# Side-chain changes in a minibinder against an Arcobacteraceae redoxin domain

The surface that the binder covers is formed by helices, neighboring loops and part of a strand, and it combines aromatic and aliphatic side chains with scattered polar and positively charged ones. It belongs to a redoxin domain-containing protein from Arcobacteraceae, of which the sequence here may represent a single domain. The binder is a helical miniprotein of 89 residues.

Target sequence: MVNFWATWCPICALEEQNIENLSKDFEVITIATQSGSNEEIEKYLKDKNLSFKVVNDEYGLLSTEFNVKAFPTTFIYDKNKNLKFTEVGYTSTFGLKLRLLWSSF

Starting binder sequence: DSASLQLASLKSDMELIEEFRKLLKKGKIKDPKYIVNELIKIFNDEDDDDDDDDDDDDESDEDLLKKLDKLHDKMEKKFKKLEKKAKKQ

This is the structural model for those sequences.
Amino acid sequence: MVNFWATWCPICALEEQNIENLSKDFEVITIATQSGSNEEIEKYLKDKNLSFKVVNDEYGLLSTEFNVKAFPTTFIYDKNKNLKFTEVGYTSTFGLKLRLLWSSF
Amino acid sequence: DSASLQLASLKSDMELIEEFRKLLKKGKIKDPKYIVNELIKIFNDEDDDDDDDDDDDDESDEDLLKKLDKLHDKMEKKFKKLEKKAKKQ
């Protein structure tokens, strides 16, 4: 699962604990877009007690490459790396797990 | 508005559960027992409902369809609760 977020995104803040919980049981990679330096992102995660993996997309190059136009955006792939779901906006822990389990077929 | 966001998310989840049920009826799901039981566990963990489900080792498709119907009923109850919250805002 790949999740695009930003520190300035209020909907992303509502979802961040859902992503943290999910990262304990599934392979989760998050991409922080235009949210500052690596140090600023690390401070954000520490202040919120978040431990999920973050790739820094400081200048929005990855978000542009993936055609991400709104945050948060979550891409869910099957085990063969085929894209199964694209979720834009808030999704609960249940909703994300439902789609991950669906994609495991 | 948190309630409105949760309503849209839950509606999408309920639609996906209905699609899963259709595939199960057609016999197109390779290991439906594990997936159905995991979905029920995950939903119960997220929800504050006091729910004492019997976790039998049921292997029939008919028993799994009943479990999905119960899950859908619980999701519908949560949807109605969120609708009330959205109206109060």

All structures and binding effects described here are computed, and none is measured. Each variant is made from, and compared with, the best design so far, called the template.

## 1. Positions 17, 19 and 43

Changing isoleucine 17 to methionine, glutamate 19 to aspartate and phenylalanine 43 to alanine leaves the calculation indifferent. In the binder's first helix, Met17 keeps the contact with target Leu98, and Asp19 rests against target Trp102, which the glutamate only grazed. In the second helix, Ala43 still reaches target Phe94.

Elsewhere, binder Phe20 gains target Leu98 and Leu101, binder Asp45 forms a salt bridge with target Lys97, and binder Leu39 loses Leu98. These shifts may offset one another, and the starting design remains the template.

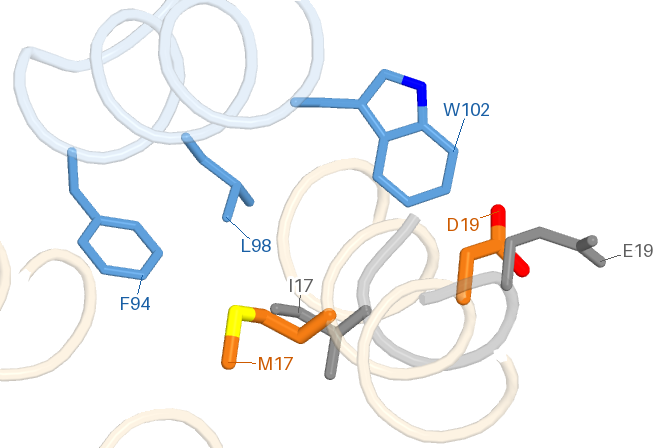
Isoleucine 17 to methionine and glutamate 19 to aspartate, with old side chains in gray, new ones in orange, and target Phe94, Leu98 and Trp102 in blue. Here and below, any dashes link polar atoms that lie close in one sampled model; a bond that most other predictions lack is treated as absent in the text.

## 2. Positions 2, 9 and 13

Serine 2 to phenylalanine, serine 9 to aspartate and aspartate 13 to asparagine, all in the first helix, are together favored by the calculation. Phe2 meets target Leu14 and Tyr90, where the serine had no stable contact. Asp9 settles against the target loop from Tyr90 to Ser92, which Ser9 only brushed, and hydrogen-bonds to the backbone and side chain of Ser92. Asn13 stays against target Phe94 and Leu98, while a hydrogen bond replaces the salt bridge to target Arg99.

Added nonpolar burial and a better anchored loop could each contribute, but no change can be credited individually. All three enter the template.

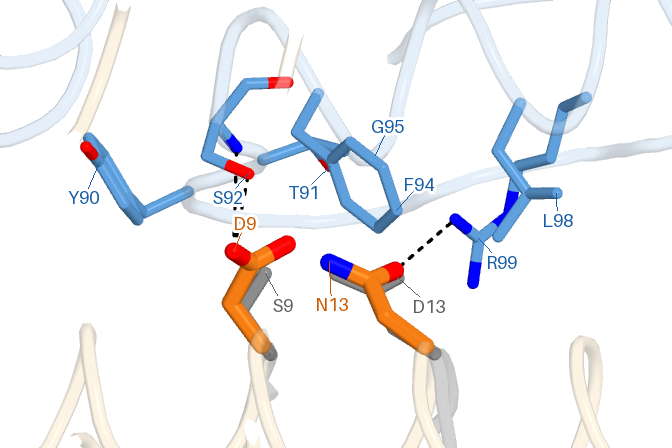
Aspartate 13 to asparagine and serine 9 to aspartate, with target Tyr90, Thr91, Ser92, Phe94, Leu98 and Arg99.

## 3. Position 34

Tyrosine 34 to phenylalanine makes no appreciable difference to the calculation. Either ring, in the second helix, makes only glancing contact with target Leu101, so the hydroxyl appears to add little to the interface. The template keeps tyrosine.

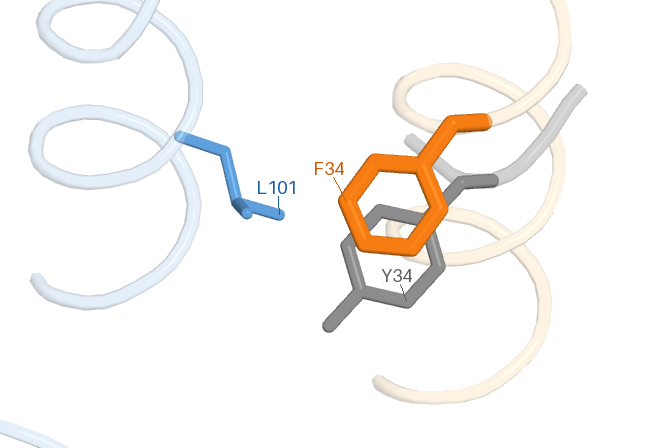
Tyrosine 34 to phenylalanine, with target Leu101.

## 4. Position 19

The calculation rates glutamate 19 to valine level with the template. Both side chains lie against target Trp102, which suggests that this contact needs neither a negative charge nor a long reach. Glu19 is retained.

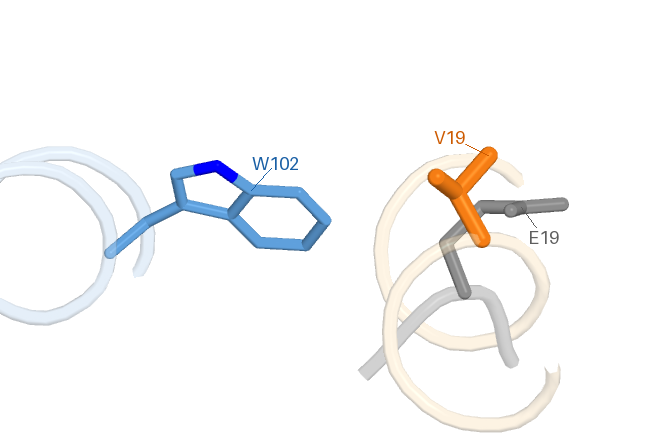
Glutamate 19 to valine, with target Trp102.

## 5. Position 46

Glutamate 46 to aspartate is neither favored nor disfavored. From the second helix, the glutamate hydrogen-bonds to the backbone of target Phe94, whereas the shorter aspartate finds no lasting partner. Binder Leu39 also loses touch with Phe94. These contacts seem individually dispensable, although the template keeps Glu46.

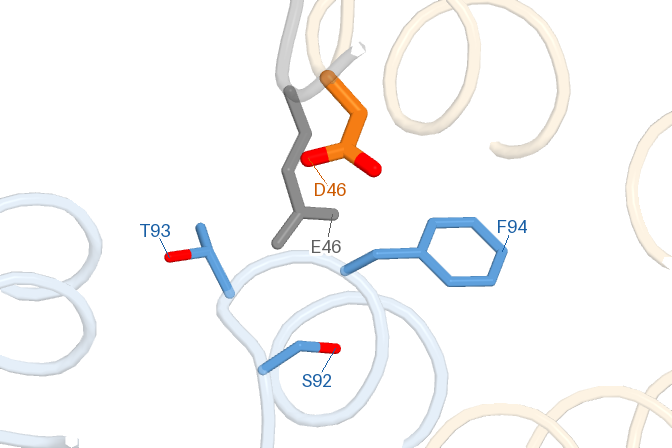
Glutamate 46 to aspartate, with target Ser92, Thr93 and Phe94.

## 6. Position 20

The calculation favors phenylalanine 20 to methionine. In the first helix, the phenylalanine touches target Trp102 and Phe105, while the methionine touches Trp102 alone, so the contacts do not explain the gain. A flexible side chain may fit beside the tryptophan more easily than a rigid ring. Met20 is carried forward.

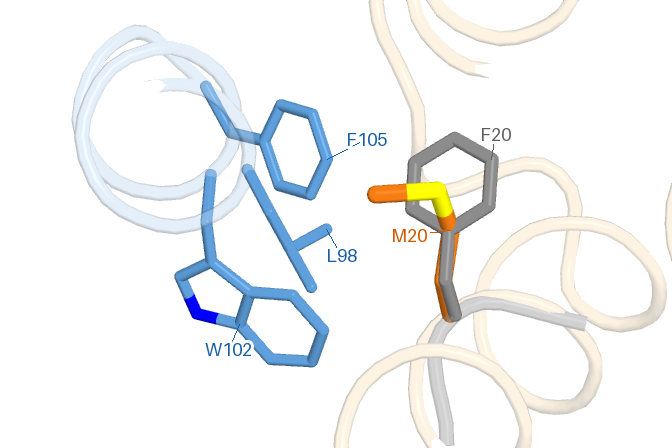
Phenylalanine 20 to methionine, with target Leu98, Trp102 and Phe105.

## 7. Position 17

Isoleucine 17 to valine comes out about even with the template. Although smaller by one carbon, valine preserves the contact with target Leu98. Together with the earlier methionine, this suggests that several nonpolar shapes can serve here. Ile17 stays.

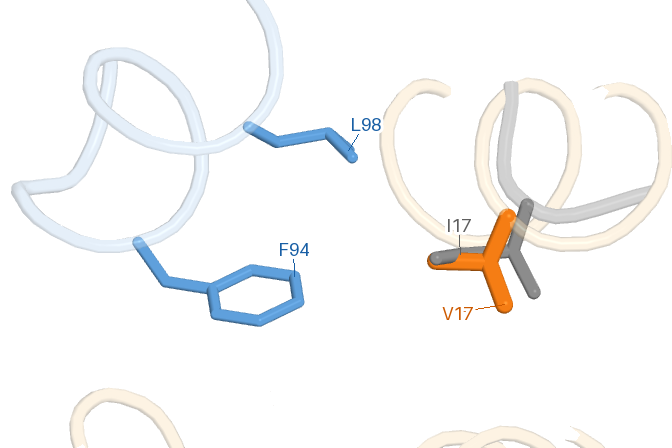
Isoleucine 17 to valine, with target Phe94 and Leu98.

## 8. Position 9

Aspartate 9 to methionine is strongly disfavored by the calculation. The aspartate lies along target Tyr90, Thr91 and Ser92 and hydrogen-bonds to Ser92. With methionine, the binder cannot be placed reliably on the target, so no new contacts can be described. A plausible inference is that a nonpolar side chain leaves the loop's polar groups without a partner. The template keeps Asp9.

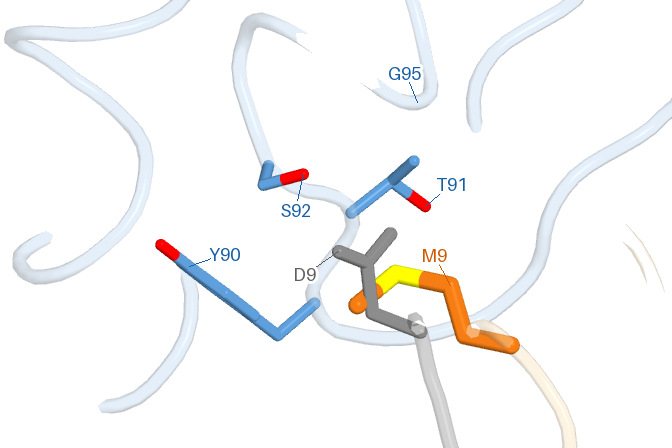
Aspartate 9 to methionine, with target Tyr90, Thr91, Ser92 and Gly95.

## 9. Position 29

The calculation disfavors isoleucine 29 to glutamine, a change in the loop between the binder's first two helices. Glutamine still touches target Phe105, as isoleucine does, but binder Leu23 loses that ring and binder Glu38 loses its salt bridge to target Lys97. The polar amide is probably a poorer partner for the ring and may unsettle the neighboring helices. Ile29 is kept.

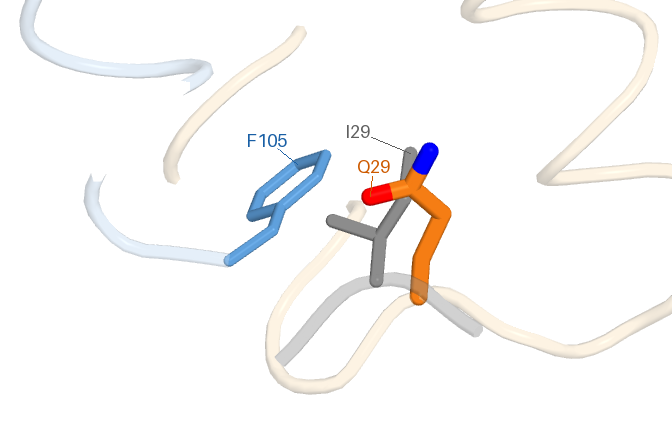
Isoleucine 29 to glutamine, with target Phe105.

## 10. Position 38

With glutamate 38 to aspartate, the calculated result is essentially unchanged. The shorter acid in the second helix maintains the salt bridge to target Lys97, presumably because the flexible lysine can accommodate either length. Binder Met20 also gains contact with target Phe105, without evident benefit. The template retains Glu38.

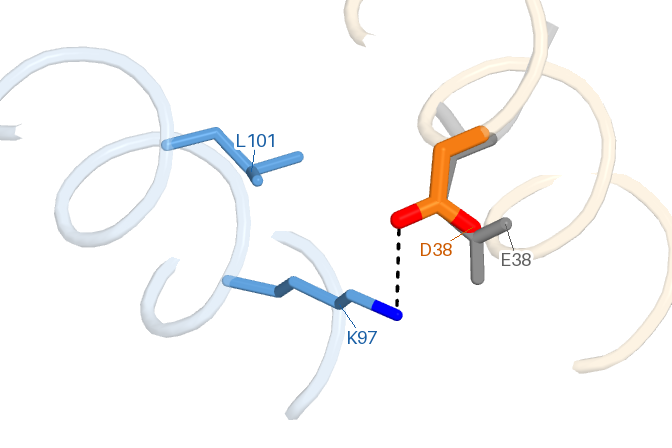
Glutamate 38 to aspartate, with target Lys97 and Leu101.

## 11. Position 9

Aspartate 9 to lysine is neutral in the calculation. The hydrogen bonds to target Ser92 give way to a salt bridge with target Glu87 and hydrogen bonds to Thr91 and the backbone of Val88, while contact with Tyr90 persists. Binder Gln6 gains a hydrogen bond to the Tyr90 backbone, and binder Met20 and Ile42 reach target Phe105 and Thr93, respectively. Meanwhile, binder Phe2 loses target Leu14 and binder Leu5 loses Tyr90.

Since lysine is long and opposite in charge to aspartate, the methionine result probably reflects missing polar bonds more than size or loss of negative charge. Asp9 remains in the template.

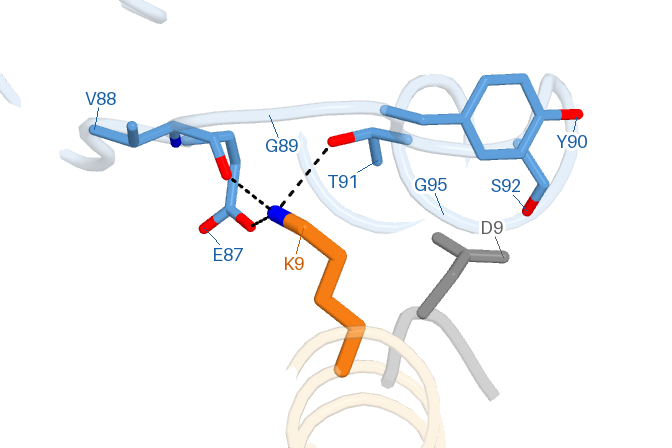
Aspartate 9 to lysine, with target Glu87, Val88, Tyr90, Thr91 and Ser92.

## 12. Position 42

The calculation shows no preference when isoleucine 42 changes to tyrosine. Projecting from the second helix, the ring keeps the isoleucine's contacts with target Phe94 and Lys97 and extends to target Phe26 and Leu101. However, binder Glu38 loses its salt bridge to Lys97, which may cancel the value of the wider coverage. The change is not adopted.

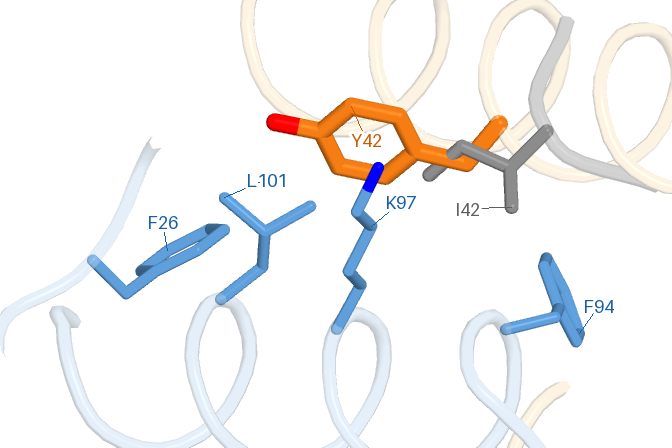
Isoleucine 42 to tyrosine, with target Phe26, Phe94, Lys97 and Leu101.

## 13. Position 12

Serine 12 to aspartate leaves the calculated standing much as it is. The serine, in the first helix, hydrogen-bonds to target Arg99, whereas the aspartate lies near the like charge of target Glu87. The contacts do not explain why this apparently poor exchange is tolerated. The template keeps Ser12.

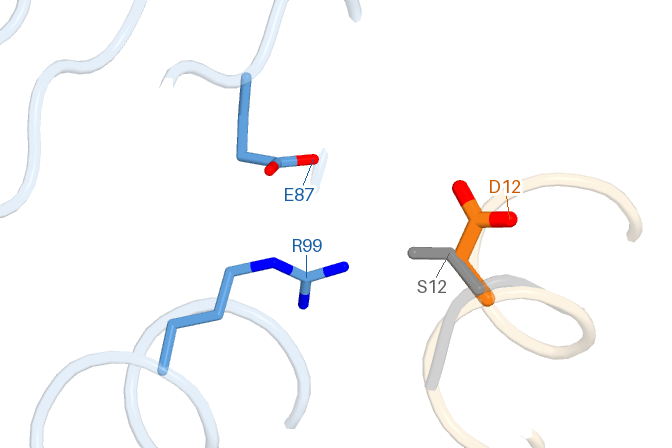
Serine 12 to aspartate, with target Glu87 and Arg99.

## 14. Positions 6, 9 and 19

Taken together, glutamine 6 to tryptophan, aspartate 9 to leucine and glutamate 19 to methionine are heavily disfavored by the calculation. In the template, Gln6 skims target Tyr90, Asp9 hydrogen-bonds to target Ser92 and Glu19 leans on target Trp102. The variant yields no trustworthy arrangement of the complex.

Leu9 is the likeliest cause, because a nonpolar residue there is enough to produce the same result in variant 8, but the other changes cannot be excluded. None is carried forward.

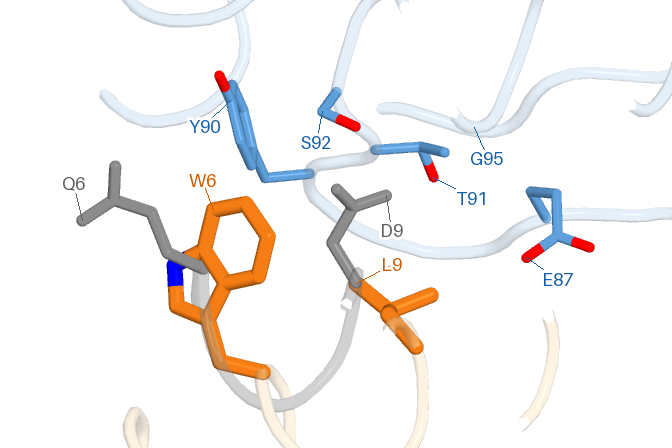
Aspartate 9 to leucine and glutamine 6 to tryptophan, with target Glu87, Tyr90, Thr91 and Ser92.

## 15. Positions 5, 6 and 46

The combination of leucine 5 to isoleucine, glutamine 6 to serine and glutamate 46 to glycine is disfavored by the calculation. In the first helix, Ile5 keeps target Tyr90 but loses target Ile11, and Ser6 gives up the glutamine's slight contact with Tyr90. Gly46 loses the glutamate's contacts with target Thr93 and Phe94, including hydrogen bonds to their backbone.

Aspartate at position 46 also lacks stable contacts yet is tolerated, so those lost bonds are unlikely to be the whole explanation. Poorer packing at position 5, or glycine's tendency to weaken a helix, may contribute. The template is unchanged.

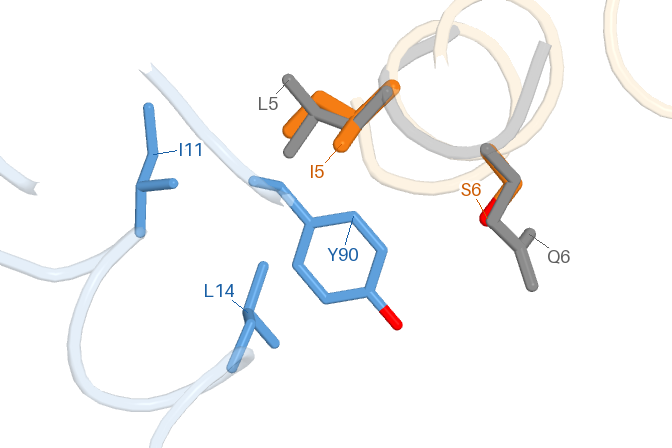
Leucine 5 to isoleucine and glutamine 6 to serine, with target Ile11, Leu14 and Tyr90.

## 16. Position 42

Isoleucine 42 to threonine is favored by the calculation. Threonine preserves the contacts with target Phe94 and Lys97, adds target Thr93 and hydrogen-bonds to Lys97. Its methyl group and hydroxyl appear to suit a site where a ring adjoins a charged side chain. Tyrosine also carries a hydroxyl but makes no such bond, so placement probably matters. Thr42 enters the template.

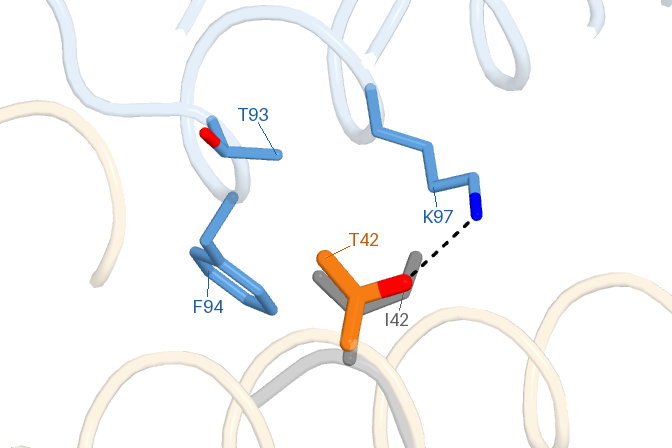
Isoleucine 42 to threonine, with target Thr93, Phe94 and Lys97.

## What the target asks of a binder

Variant 16 is the best design overall. It carries Phe2, Asp9, Asn13, Met20 and Thr42, has a confidently predicted interface, and is strongly favored over the starting design by the calculation.

Final binder sequence: DFASLQLADLKSNMELIEEMRKLLKKGKIKDPKYIVNELIKTFNDEDDDDDDDDDDDDESDEDLLKKLDKLHDKMEKKFKKLEKKAKKQ

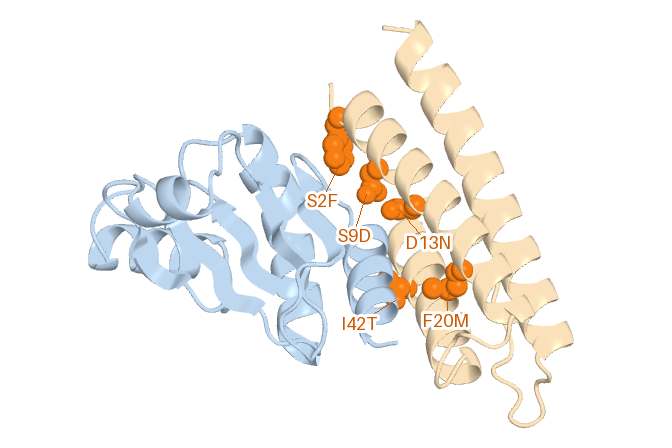
The final complex, with the target in pale blue, the binder in pale orange and the side chains that differ from the start as orange spheres.

The predictions favor nonpolar cover for target Phe94, Leu98, Leu101, Trp102 and Phe105. Binder Leu16, Ile17, Met20, Leu23, Ile29, Ile35, Leu39 and Phe43 supply it, with Leu71 and Met75 reaching Phe94 from the third helix. Binder Phe2 and Leu5 extend this cover to target Ile11, Leu14 and Tyr90. Greater bulk is not necessarily better, since methionine is preferred to phenylalanine at position 20 and threonine to isoleucine at position 42.

Polar side chains are favored at specific sites. Binder position 9 appears to need one that can hydrogen-bond to the target loop around Thr91, as aspartate and lysine do. Binder Thr42 and an acid at position 38 engage target Lys97, while binder Ser12 and Asn13 meet target Arg99. Positions 12, 17, 19 and 34 tolerate the single changes examined.

The predictions argue most strongly against a nonpolar residue at position 9. They also disfavor glutamine in place of Ile29, and the combination of Ile5, Ser6 and Gly46.